Side-chain changes in a minibinder against a permuted papain-like amidase

The site posed a problem of mixed chemistry: a largely helical surface where leucines, isoleucines and aromatic rings lay among lysines and arginines. A binder had to cover the nonpolar groups while leaving the charged ones access to water or a polar partner. The target was a permuted papain-like amidase of the YaeF/YiiX, C92 family from Candidatus Methanofastidiosa. All structures and binding outcomes here were computed, and none was measured.

Target sequence: MEVTSSKERFVSLLQKGDILLSKNEKNPIESVICKAVPDARWPHCRLYIGFGKSVESTVGGVKVKDINEYLDTDNLMIIRPPEYIDKDKLVKDCMMYLGLNYSYLQFIRTGSLFLLKRLIKKDLRKYFKIDFDKNVVCCELIAYGLLKQGFGYDVTPNFCFPDQFEDDKRMEIIIKYVPPIYINTK

Starting binder: SDEKYKRERKAFRKAMLGIEDEAEAEVAILLLIQLLRLLDEAIEKLEKNGEDPEDIEYVKEVRKEVQEIYEVHEAKYPDLVEAYLEELEAAQ

The binder had 92 residues. Its second helix ran across target Val32, Ile108, Ser112, Leu116 and Phe128. Its first helix reached target Lys35 to Pro38 and Arg118 to Lys121, its third lay beside target Ile120 and Lys122, and its fourth touched target Leu105. Each variant made one change to the running best binder and was compared with it.

Leu30→Val left predicted binding essentially unchanged. On the second helix, the shorter valine still reached target Tyr104 and Ile108, as leucine had, which suggested that either nonpolar shape served. Leucine stayed.

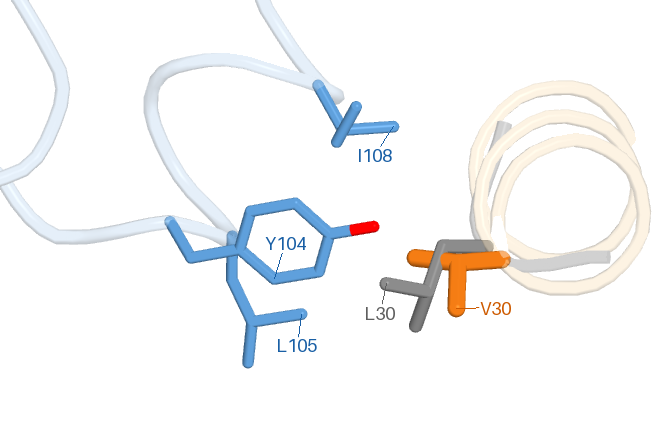
Leu30→Val, with the old side chain gray, the new one orange, and target Tyr104, Leu105 and Ile108 blue. Here and below, any dashes link polar atoms that lie close in one sampled model; some don't hold up in repeat predictions, and the text doesn't count them.

Bearing Tyr58→Phe, the binder was predicted to bind about as strongly. Removing the hydroxyl from this third-helix ring cost a hydrogen bond to the backbone of target Leu119, but the ring still rested against target Ile120 and Lys121. The bond apparently added little, and the change was not kept.

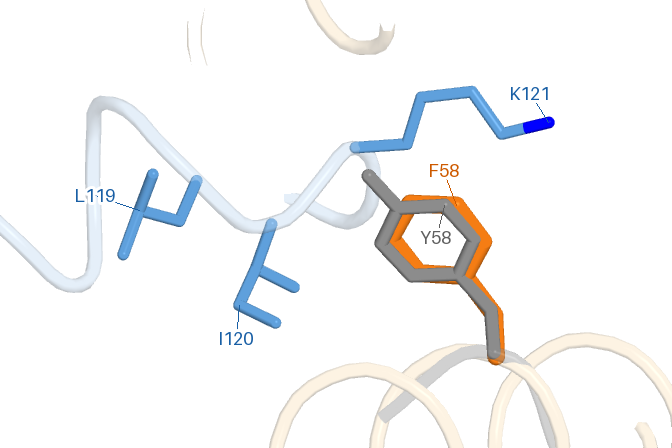
Tyr58→Phe beside target Leu119, Ile120 and Lys121.

The Val27→Arg variant's modelled engagement with the target weakened. Valine, on the second helix, had sat against target Ile29 and Val32. Arginine kept those neighbours, reached target Pro28 and hydrogen-bonded to target Tyr104. The added contacts did not explain the decline, though partly removing a charge from water beside nonpolar residues may have outweighed them. Valine stayed.

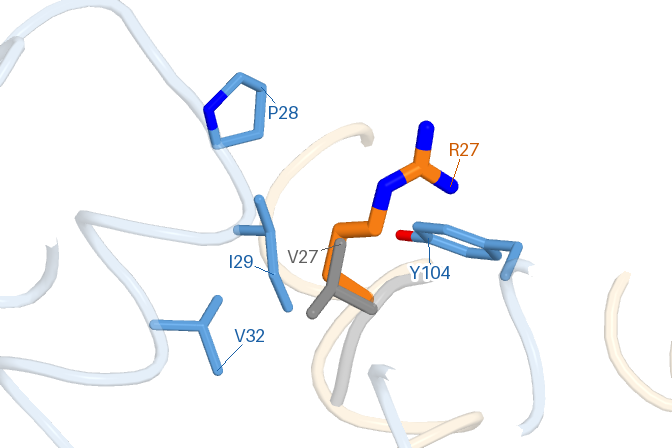
Val27→Arg with target Pro28, Ile29, Val32 and Tyr104.

For predicted binding, Asp2→Gly was neutral. The aspartate at the start of the first helix had formed a salt bridge with target Lys121, whereas glycine made no lasting contact. An ion pair so near a chain end may have been worth little. The running best stood.

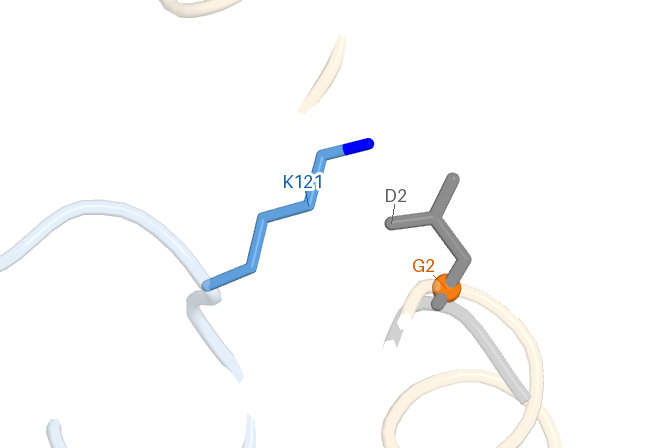
Asp2→Gly near target Lys121.

Leu35→Met strengthened predicted binding. Leucine, midway along the second helix, had touched target Leu115 and Leu116, and methionine added target Ser112. Its longer, unbranched chain plausibly followed the target helix more closely. Contacts also shifted elsewhere: binder Tyr5 and Arg9 now met target Leu119, for example, while binder Phe12 left target Leu115. This variant became the running best.

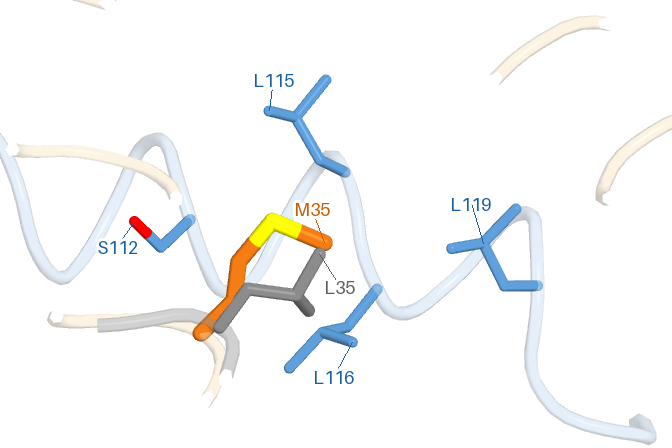
Leu35→Met with target Ser112, Leu115, Leu116 and Leu119.

With Ala42→Leu, the binder held the target with much the same computed strength. Alanine, further along the second helix, had touched only target Phe128, and leucine extended to target Leu124 and Tyr127 as well. There was evidently room for more bulk, but the wider contact brought no clear benefit, so alanine stayed.

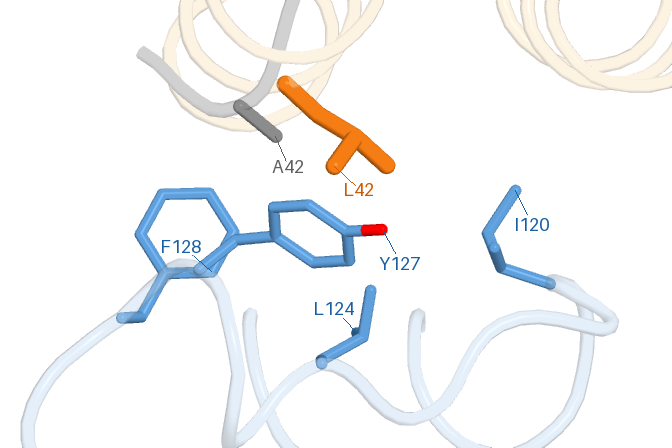
Ala42→Leu with target Ile120, Leu124, Tyr127 and Phe128.

The Ala11→His variant's engagement with the target was predicted to intensify. On the first helix, alanine had only grazed target Pro38. Histidine lay along target Ala36, Val37 and Pro38 and hydrogen-bonded to the backbone of target Lys35. The ring probably suited this junction of helix and loop because it could both cover surface and satisfy a backbone polar group. His11 joined Met35 in the running best.

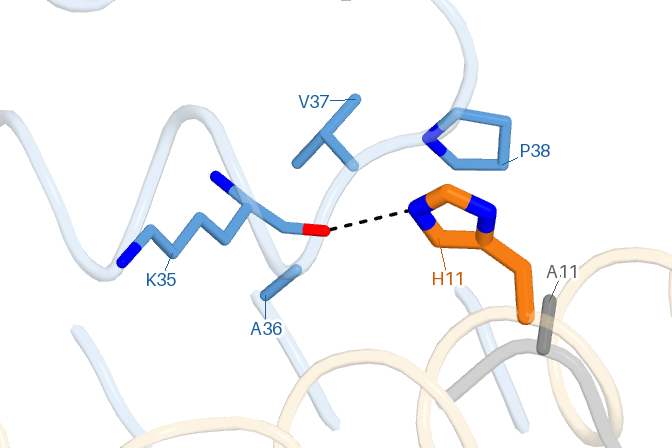
Ala11→His beside target Lys35, Ala36, Val37 and Pro38.

For modelled binding, Asp55→Gln made little difference. This third-helix position gave up its salt bridge with target Lys122 and touched target Leu124 instead, while binder Tyr5 gained a hydrogen bond to the backbone of that lysine. Gains and losses may have cancelled, and aspartate was retained.

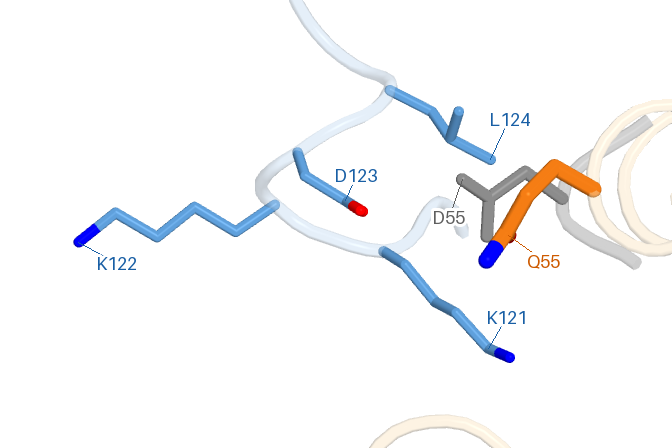
Asp55→Gln with target Lys121, Lys122, Asp123 and Leu124.

Met35→Val greatly weakened predicted binding. Valine kept contact with target Ser112 but fell short of target Leu115 and Leu116, which both leucine and methionine had reached. Reach therefore seemed central at this position, with methionine alone spanning the whole patch. Valine's branching next to the backbone, which helices tolerate less well, may have added to the cost. Methionine stayed.

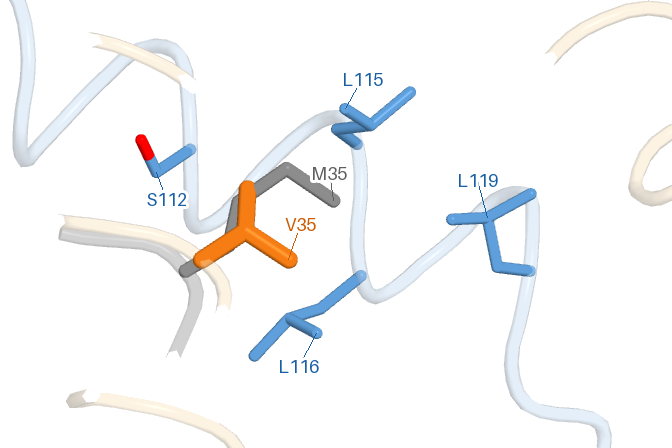
Met35→Val with target Ser112, Leu115, Leu116 and Leu119.

Carrying Phe12→Val, the binder was expected to bind with similar strength. The first-helix ring had leaned on target Ala36 and Leu119, which valine only brushed. Either the ring contributed little, or new contacts elsewhere, such as binder Leu39 with target Phe128, compensated. The change was set aside.

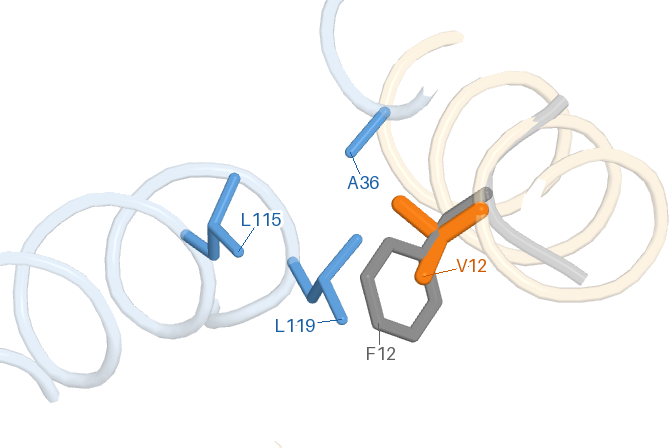
Phe12→Val with target Ala36, Leu115 and Leu119.

The Lys48→Arg variant's predicted engagement remained steady. Neither side chain, late in the second helix, made a persistent contact with the target, and the charge was conserved, so there was probably little for the interface to respond to. Lysine stayed.

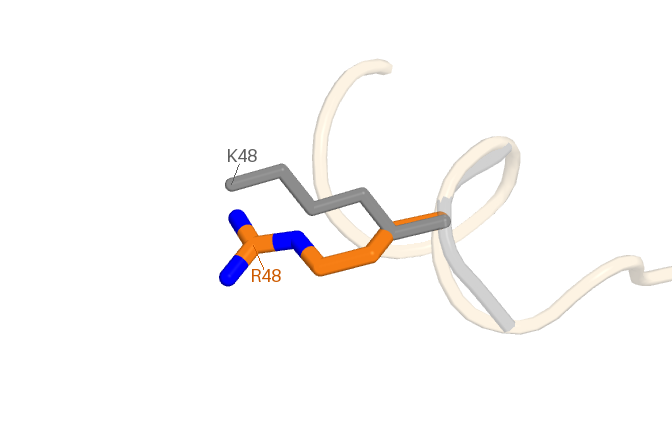
Lys48→Arg, with no target residue near enough to be drawn.

For computed binding, Glu51→Asp was neutral. From the loop after the second helix, glutamate had lain against target Lys122 and Tyr127, pairing with the lysine's charge and hydrogen-bonding to the tyrosine. The shorter aspartate kept only the hydrogen bond, so this salt bridge also appeared dispensable. The running best kept glutamate.

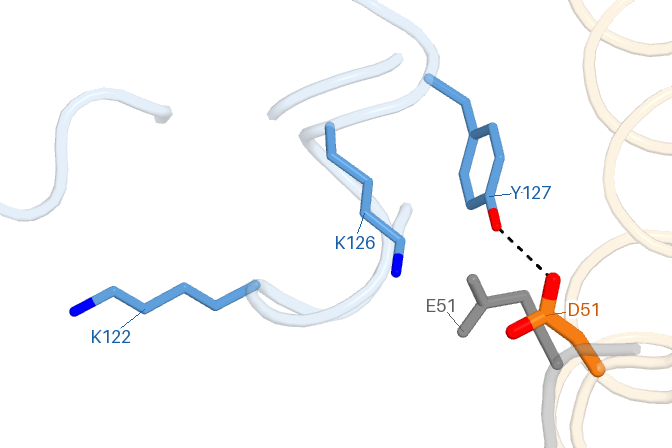
Glu51→Asp near target Lys122, Lys126 and Tyr127.

Leu31→Phe left modelled binding about where it was. Both side chains sat against target Ile108, Gly111, Ser112 and Leu115, and the second-helix backbone kept its hydrogen bond to that serine. The ring also reached target Val32, but leucine seemed to fill the space adequately already and was retained.

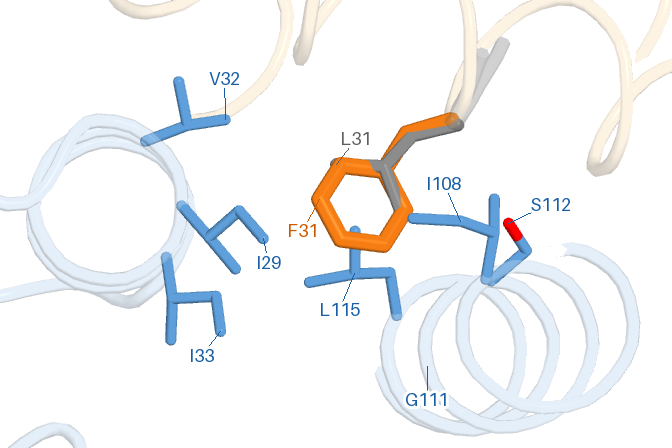
Leu31→Phe among target Val32, Ile108, Gly111, Ser112 and Leu115.

Bearing Leu30→Gln, the binder was predicted to bind more strongly. Glutamine lost leucine's contact with target Ile108 but stayed against target Tyr104 and hydrogen-bonded to it. Hydrogen bonds also appeared between binder Gln34 and the backbone of target Leu105, and between binder Tyr5 and target Asn158. Since valine had made no difference here in an earlier background, the gain plausibly came from polar pairing. Gln30 was carried forward.

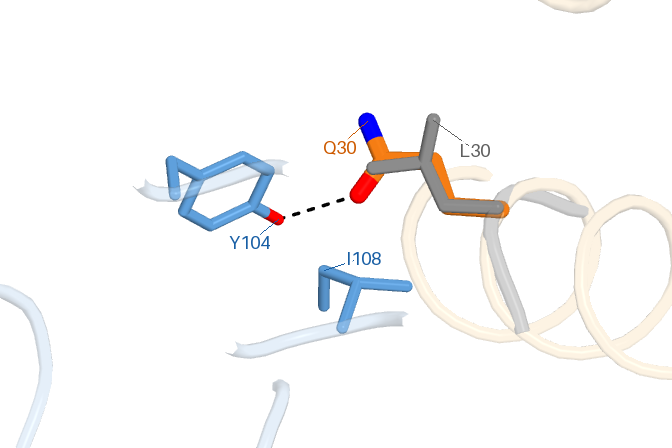
Leu30→Gln beside target Tyr104 and Ile108.

The Glu8→Leu variant's engagement was predicted to hold steady. On the first helix, leucine preserved glutamate's contact with target Pro38 but lost target Arg118 and the salt bridge to it. Other contacts shifted in both directions, leaving no clear explanation for the tolerance. Glutamate stayed.

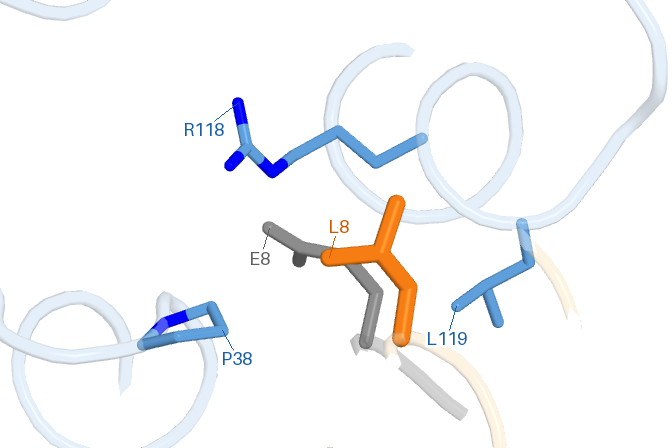
Glu8→Leu with target Pro38, Arg118 and Leu119.

The best design overall combined Leu35→Met, Ala11→His and Leu30→Gln. It ranked far above the start in predicted binding, and its interface was modelled with confidence.

Final binder: SDEKYKRERKHFRKAMLGIEDEAEAEVAIQLLIQMLRLLDEAIEKLEKNGEDPEDIEYVKEVRKEVQEIYEVHEAKYPDLVEAYLEELEAAQ

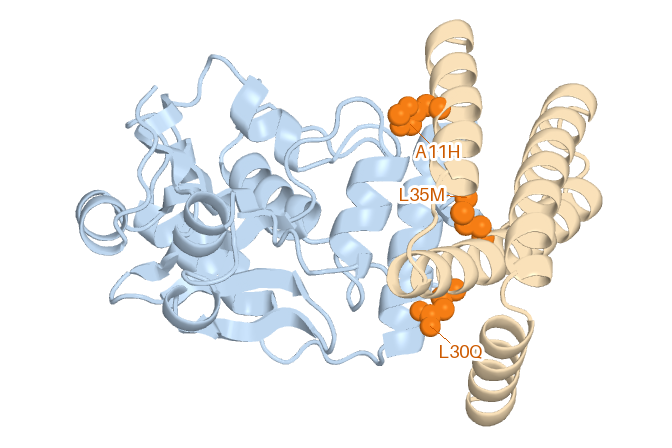
The final complex, with the target pale blue, the binder pale orange, and side chains that differ from the start as orange spheres.

The predictions favored a nonpolar stripe on the binder's second helix, formed by positions 27, 31, 35, 38 and 39. Position 35 called for a long hydrophobic chain reaching target Ser112, Leu115 and Leu116, and methionine was the best tried. Position 31 accepted leucine or phenylalanine, while the leucines at 38 and 39 went untested. Beside this stripe, the predictions favored side chains that combined close contact with a hydrogen bond: histidine at binder position 11 for the backbone of target Lys35, and glutamine at 30 for target Tyr104.

The choices to avoid, by prediction, were a short branched residue at binder position 35 and arginine at the nonpolar position 27. Extra bulk at 31 or 42 earned no clear gain, and the salt bridges from binder positions 2, 8, 51 and 55 could each be lost singly with little computed effect, although their joint removal was never tested.